Let's begin with our starting design, an antibody Fv that sits against a mostly helical patch on subunit H of the bacterial sulfur relay protein DsrEFH.

Here is the target: MSILHLVNKSPYERDSLDTAADYMVDGDAMLLIEDGVYAAMSGGKAASKISGMKVSVLGPDLAARGISEEKLVDGVTVVDYAGFVDLVESNDKVQSWL

And here is the starting design: VH: EVQLVQSGPELKKPGASVKVSCKASGYNLKSYLINWVRQAPGQGLEWMGWIYTFTGTPTYADDFKGRFVFSLDTSVSTAYLQISSLKAEDTAVYYCERIGDTSNWGQGTLVTVSS VL: DIQVTQSPSSLSASVGDRVTITCITSTDTMSNSNWYQQKPGKVPKLLISGASSLQPGVPSRFSGSGSGTDFTLTISSLQPEDVATYYCLQFFFSFKTFGQGTKVEIK

Predicted structure:
């Protein structure tokens, strides 16, 4: 059973990413959306934790916040809405973390 | 090519309502967020908020919570700004902007509120 | 939300001059700053995103720099077509704030 973990809050405002990471197991994935995309920035407070996980980030949310892809942690995958749907379909369950 | 075409100028009395339209073409409206930006005559740009076009969920700047409503009709690829209980200080040009890999602006809609 | 101080409010310079415009924020914007140009009677145009990324079709005399709270737009050699008002846009999570603008004129 694989879980897609959705994180929509910034690590500067919530510990939702830390909680999701504690529950992640092999085969799971994380998708950062809305203000959660700030977690993917290189040099940020979540950067070392992000670099150890399978993490995607929603491209429209990056663009809305003026975040360039070159400023992201290496290995983070940028997806569009079609890629979001693909992630939902390729995992058995979706878990949102507020 | 990406285009945002806004509705024409409006002249209103205080207390009335107005609905500004922003019709998108050359891309899928649901793929990119829409900013709304205001510019009063002779003044600077003011960010009003945005709407997530995939979900229809708006976010408003603090000064624009209340009388300002963002909405969508995806069947006609159009975003809307509705302003209720118009005040003289609402007189401005209102712009829509697509936030994407590039920035695209509507031509602006002048709303004039006078007695 | 965040406070943004853009300076100067206006400037007058000669063709060929180096022009520098600054924006200072009350809080760290995580190196996220956009710069817009608005020519008289025209809609705004994005020049620079992410503090330093030049938009397609923007002349190379425009550049952006900065991080944290201090951001700069530079025009290396001012041209007549650069007469405009320039705005920074600063980000803090879901919120944005424009600077008050800098009007650039030719002497």
């Amino acid at each position: 059973m694989s879980i897609l973990h959705l994180v929509n809050k910034s690590p500067y405002e919530r510990d939702s990413l830390d909680t999701a990471a504690d529950y992640m197991v092999d085969g799971d994935a994380m998708l950062l959306i809305e203000d959660g995309v700030y977690a993917a920035m290189s040099g940020g407070k979540a950067a070392s934790k992000i670099s150890g996980m399978k993490v995607s980030v929603l491209g429209p949310d990056l663009a809305a916040r003026g975040i360039s892809e070159e400023k992201l942690v290496d290995g983070v995958t940028v997806v569009d809405y079609a890629g979001f749907v693909d992630l939902v379909e390729s995992n058995d369950k979706v878990q949102s973390w507020l | 090519e990406v285009q945002l075409v806004q509705s024409g100028p409006e002249l209103k009395k205080p207390g009335a309502s107005v609905k500004v339209s922003c019709k998108a073409s050359g891309y899928n409206l649901k793929s990119y967020l829409i900013n709304w930006v205001r510019q009063a005559p002779g003044q600077g740009l003011e960010w009003m908020g945005w709407i997530y076009t995939f979900t229809g969920t708006p976010t408003y700047a603090d000064d624009f919570k209340g009388r300002f409503v963002f909405s969508l009709d995806t069947s006609v690829s159009t975003a809307y700004l509705q302003i209720s209980s118009l005040k003289a200080e609402d007189t401005a040009v209102y712009y829509c902007e697509r936030i994407g890999d590039t920035s695209n602006w509507g031509q602006g809609t002048l709303v004039t509120v006078s007695s | 939300d965040i406070q943004v101080t853009q300076s100067p409010s206006s400037l007058s310079a000669s063709v060929g001059d180096r022009v520098t415009i600054t924006c200072i924020t009350s809080t760290d914007t995580m190196s996220n700053s956009n710069w817009y140009q608005q020519k008289p009677g025209k809609v705004p145009k994005l020049l620079i995103s992410g503090a330093s990324s030049l938009q397609p079709g923007v002349p190379s005399r425009f550049s952006g720099s900065g991080s944290g709270t201090d951001f700069t737009l530079t025009i290396s050699s001012l041209q007549p077509e650069d007469v405009a008002t320039y705005y920074c846009l600063q980000f803090f999570f879901s919120f944005k704030t424009f600077g008050q603008g800098t009007k650039v004129e030719i002497k």

The structures and effects I describe come from a prediction model, not from measurement, and real binding may differ. Binder residues carry HC or LC, for heavy or light chain, and are numbered sequentially along each chain.

On one side, HC L33, W50 and I99 lie against the target helix bearing P60, A63, A64 and R65, while HC Y52 hydrogen-bonds to target D61 and R65, and HC F54 meets target Y81. On the other, LC M30 and F93 rest on target Y12 and Y38, and polar contacts reach target D35, E70 and K71. Each step edits the best design so far, which I call the template.

## Step 1

We change Y to G at HC position 52 and S to Y at LC position 31. Relative to the template, this makes a far poorer predicted binder. HC Y52 lies on target E34 and bonds to D61 and R65, whereas LC S31 only grazes target K71. The variant cannot be placed reliably. Losing those bonds may matter, but either edit could be responsible.

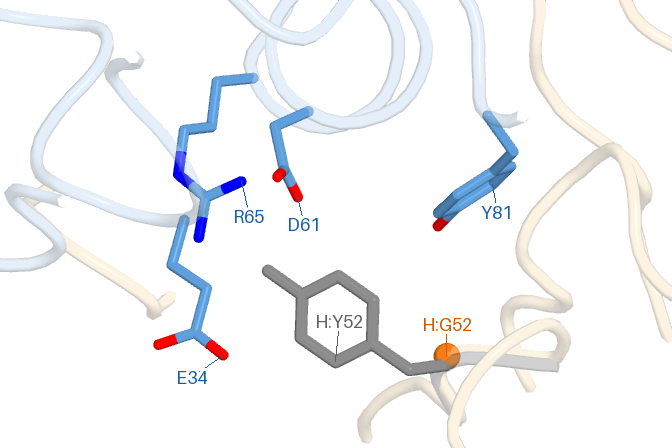
Y to G at HC position 52, with the old side chain gray, the new residue orange, and target E34, D61, R65 and Y81 blue. Here and below, any dashes link polar atoms that lie close in one sampled model; only those that persist from model to model count as bonds in the text.

## Step 2

After L to F at HC position 33, G to T at LC position 50 and S to T at LC position 53, the binder is expected to hold on more loosely than the template. The original residues contact target P60, K71 and E70, respectively. Each replacement is bulkier, so crowding is plausible, though we have no dependable structure to check.

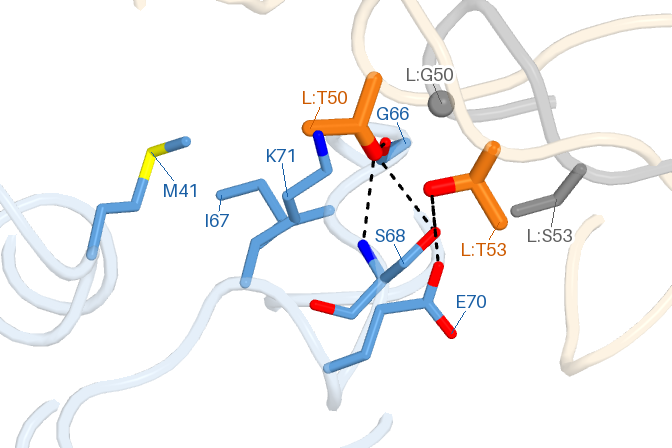
Threonines introduced at LC positions 50 and 53, near target G66, S68, E70 and K71.

## Step 3

With K to M at HC position 30, F to D at LC position 91 and F to M at LC position 93, the predicted hold loosens. HC K30 hardly reaches the target, but LC F91 covers target R65 and G66, and LC F93 spreads over target S10, Y12, E13 and Y38. Removing both rings may cost packing, although the new contacts are uncertain.

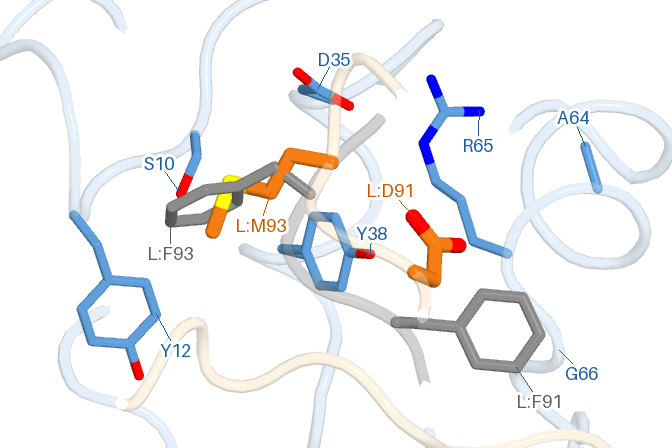
F to D at LC position 91 and F to M at LC position 93, with target Y12, Y38 and R65.

## Step 4

Next come F to E at HC position 54, N to R at LC position 32 and S to T at LC position 94. Together they make a much poorer modelled binder than the template, with no clear placement. Glutamate may suit target Y81 badly, arginine may crowd the space beside target Y38 and M41, and threonine may disturb serine's bonds to target D35.

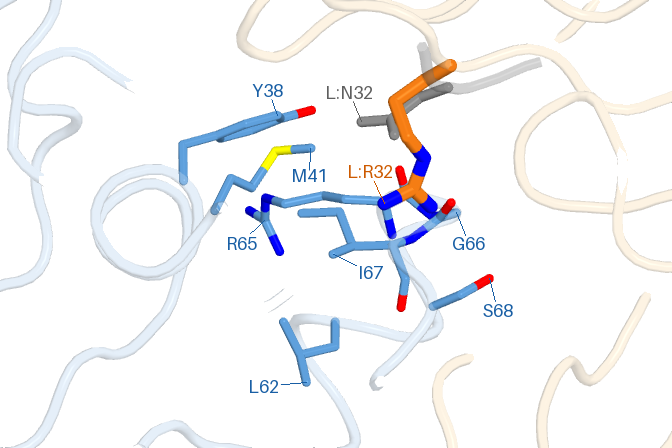
N to R at LC position 32, among target Y38, M41, R65 and I67.

## Step 5

After F to L at HC position 54 alone, the computed grip is looser than the template's. We cannot say where leucine settles, but phenylalanine rests on target Y81. I infer that this tyrosine prefers an aromatic partner to a merely hydrophobic one.

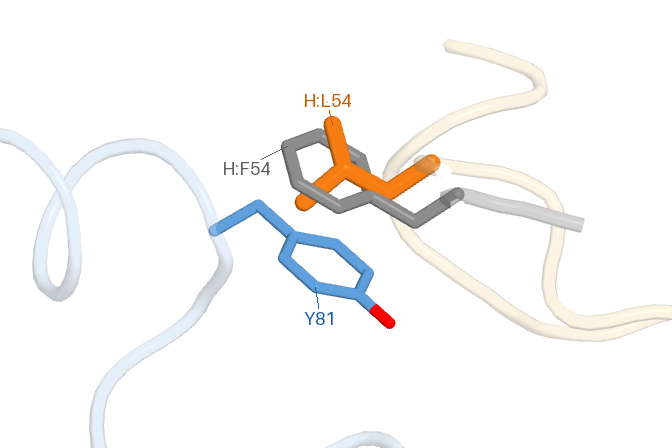
F to L at HC position 54, beside target Y81.

## Step 6

Given L to I at HC position 33, F to V at HC position 54 and G to P at LC position 50, the hold is expected to loosen. No trustworthy arrangement emerges. We again lose the ring beside target Y81, isoleucine may fit target P60 differently, and proline may constrain the backbone that bonds to target K71. The starting design remains our template.

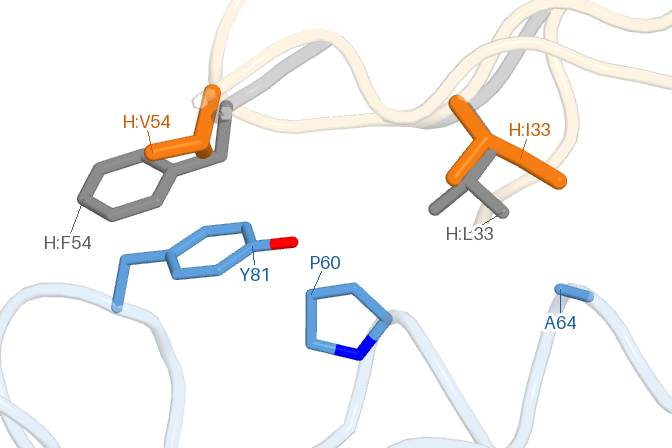
L to I at HC position 33 and F to V at HC position 54, with target P60, A64 and Y81.

## Step 7

Relative to the template, F to H at LC position 91 makes a better predicted binder, and we carry it forward. Phenylalanine lies against target R65 and G66, and histidine keeps the R65 contact. A smaller, more polar ring may suit that charged neighbourhood, though it shows no new hydrogen bond to explain the gain.

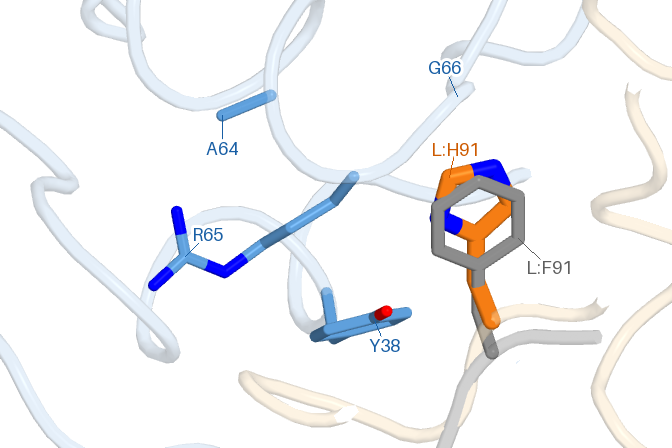
F to H at LC position 91, near target Y38, R65 and G66.

## Step 8

After S to F at HC position 31 and S to A at LC position 94, the modelled binder holds on far more loosely than the template, and its position is unresolved. HC S31 just brushes target P60 and Y81, where a ring might not fit. LC S94 bonds to target D35 and R65, and alanine lacks the hydroxyl for those side-chain bonds.

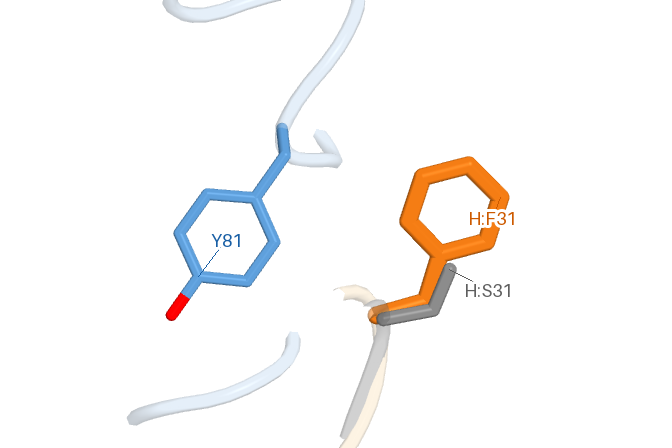
S to F at HC position 31, next to target Y81.

## Step 9

Provided L to Y at HC position 33 and N to I at LC position 32 are present, the predicted hold tightens, and both join the template. HC Y33 keeps leucine's contact with target P60, adds D61 and A64, and takes over the hydrogen bonds to D61 and R65 from HC Y52, which now bonds to target Y81. Where asparagine only skims the surface, LC I32 nestles against target Y38, M41, G66 and I67, a largely hydrophobic patch. Either edit, or both, could bring the gain.

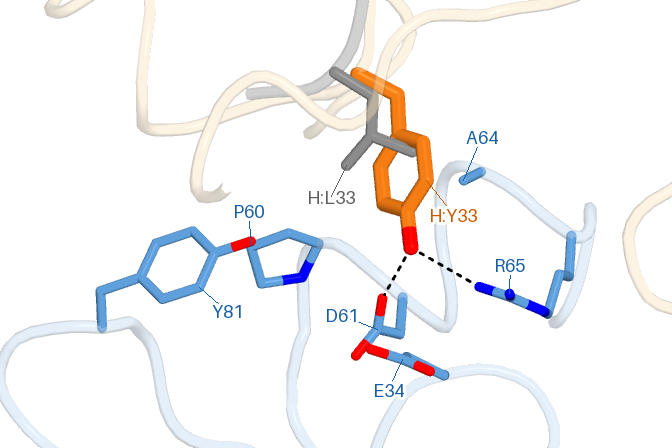
L to Y at HC position 33, with target P60, D61, A64 and R65.

## Step 10

Now take Y to F at HC position 52 and G to R at LC position 50. They make a far poorer computed binder than the template. HC F52 stays on target E34 but loses the bond to Y81. LC R50 touches target G66 and bonds to the I67 backbone, giving up glycine's backbone bonds to G66 and K71. Some contacts appear elsewhere, but HC Y32 and Y33 leave target P60, and LC I32 leaves target M41. Perhaps accommodating arginine shifts the binder.

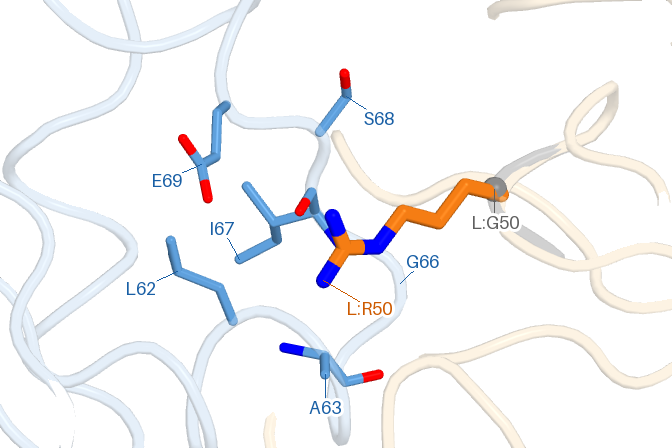
G to R at LC position 50, alongside target G66, I67 and S68.

## Step 11

After Y to M at HC position 52, S to I at LC position 31 and F to G at LC position 93, the binder is predicted to hold on more tightly than the template. We keep all three. HC M52 scarcely reaches target E34 and Y81, tyrosine's partners, and LC position 31 has no lasting contact before or after. LC G93 sheds the ring's packing but retains the backbone bond to target Y38. These contacts don't explain the improvement.

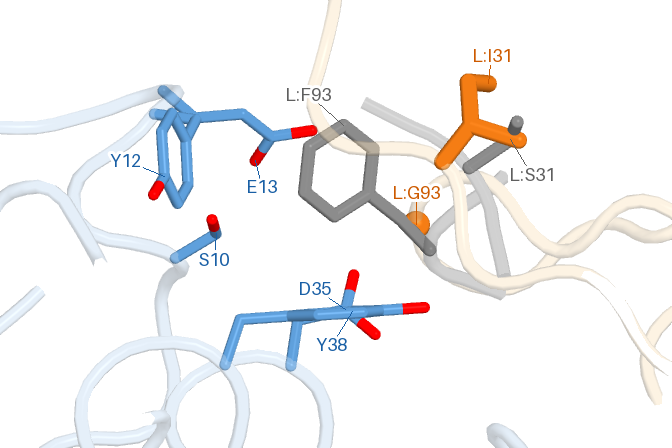
F to G at LC position 93 and S to I at LC position 31, with target S10, Y12 and Y38.

## Step 12

With Y to R at HC position 33 and I to Y at HC position 99, the expected hold loosens sharply, leaving no convincing complex. Arginine replaces the tyrosine bonded to target D61 and R65, and might repel R65. At HC position 99, tyrosine may be too large for isoleucine's place against target A63.

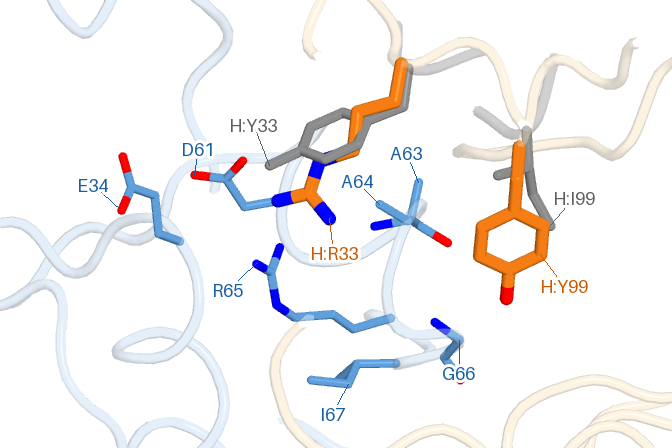
Y to R at HC position 33 and I to Y at HC position 99, near target D61, A63 and R65.

## Step 13

We try Y to V at HC position 32, Y to Q at HC position 33 and S to A at LC position 52. Compared with the template, this is a much poorer predicted binder. Both tyrosines lean on target P60, and the serine bonds to target K71. The new geometry is uncertain, but both chains plausibly lose support.

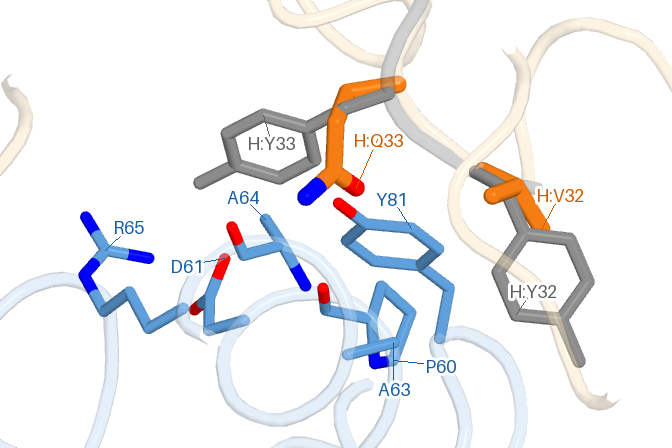
Y to V at HC position 32 and Y to Q at HC position 33, with target P60, D61 and R65.

## Step 14

After M to G at LC position 30, the modelled grip is looser than the template's. Methionine spans target Y12, Y38 and M41, while glycine makes no persistent contact, and HC Y33 also slips off target P60. This single edit suggests that covering the hydrophobic patch matters.

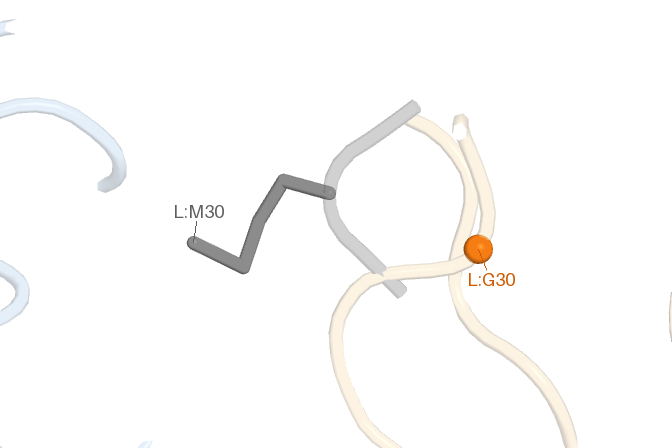
A close view of M to G at LC position 30.

## Step 15

With F to G at HC position 54, the predicted hold loosens. Packing against target Y81 disappears, and HC Y33 again loses target P60. As with leucine, the missing ring is the likely cause.

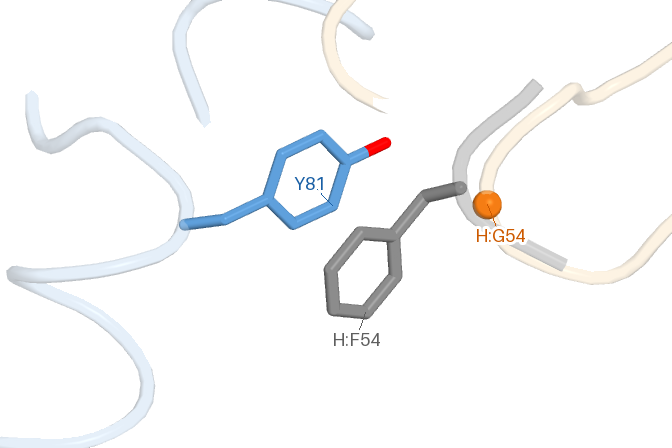
F to G at HC position 54, with target Y81.

The best design overall is therefore the template from step 11, predicted to bind far better than the start. It carries HC Y33 and M52, together with LC I31, I32, H91 and G93.

Here is its sequence: VH: EVQLVQSGPELKKPGASVKVSCKASGYNLKSYYINWVRQAPGQGLEWMGWIMTFTGTPTYADDFKGRFVFSLDTSVSTAYLQISSLKAEDTAVYYCERIGDTSNWGQGTLVTVSS VL: DIQVTQSPSSLSASVGDRVTITCITSTDTMIISNWYQQKPGKVPKLLISGASSLQPGVPSRFSGSGSGTDFTLTISSLQPEDVATYYCLQHFGSFKTFGQGTKVEIK

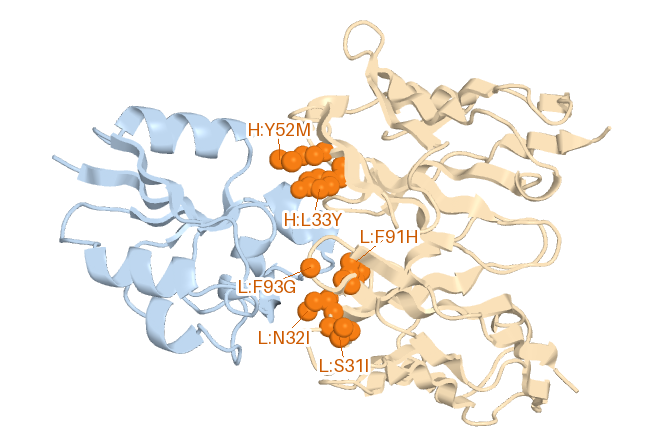
The whole final complex, with the target pale blue, the binder pale orange and the side chains that differ from the start as orange spheres.

So what does this target want? From single edits, the predictions favor phenylalanine at HC position 54 against target Y81, a hydrophobic side chain like methionine at LC position 30 over target Y12, Y38 and M41, and histidine at LC position 91 beside target R65. As a pair, they favor HC Y33, which both packs and bonds around target D61 and R65, and hydrophobic LC I32 against target Y38 and M41. In that setting, rings at HC position 52 and LC position 93 appear dispensable.

More tentatively, since these edits come in groups, the predictions favor keeping LC G50 for backbone bonds to target G66 and K71, and LC S94 for bonds to target D35 and R65. They lean against bulk at LC position 50, an acid at LC position 91, and giving up the tyrosine at HC position 33.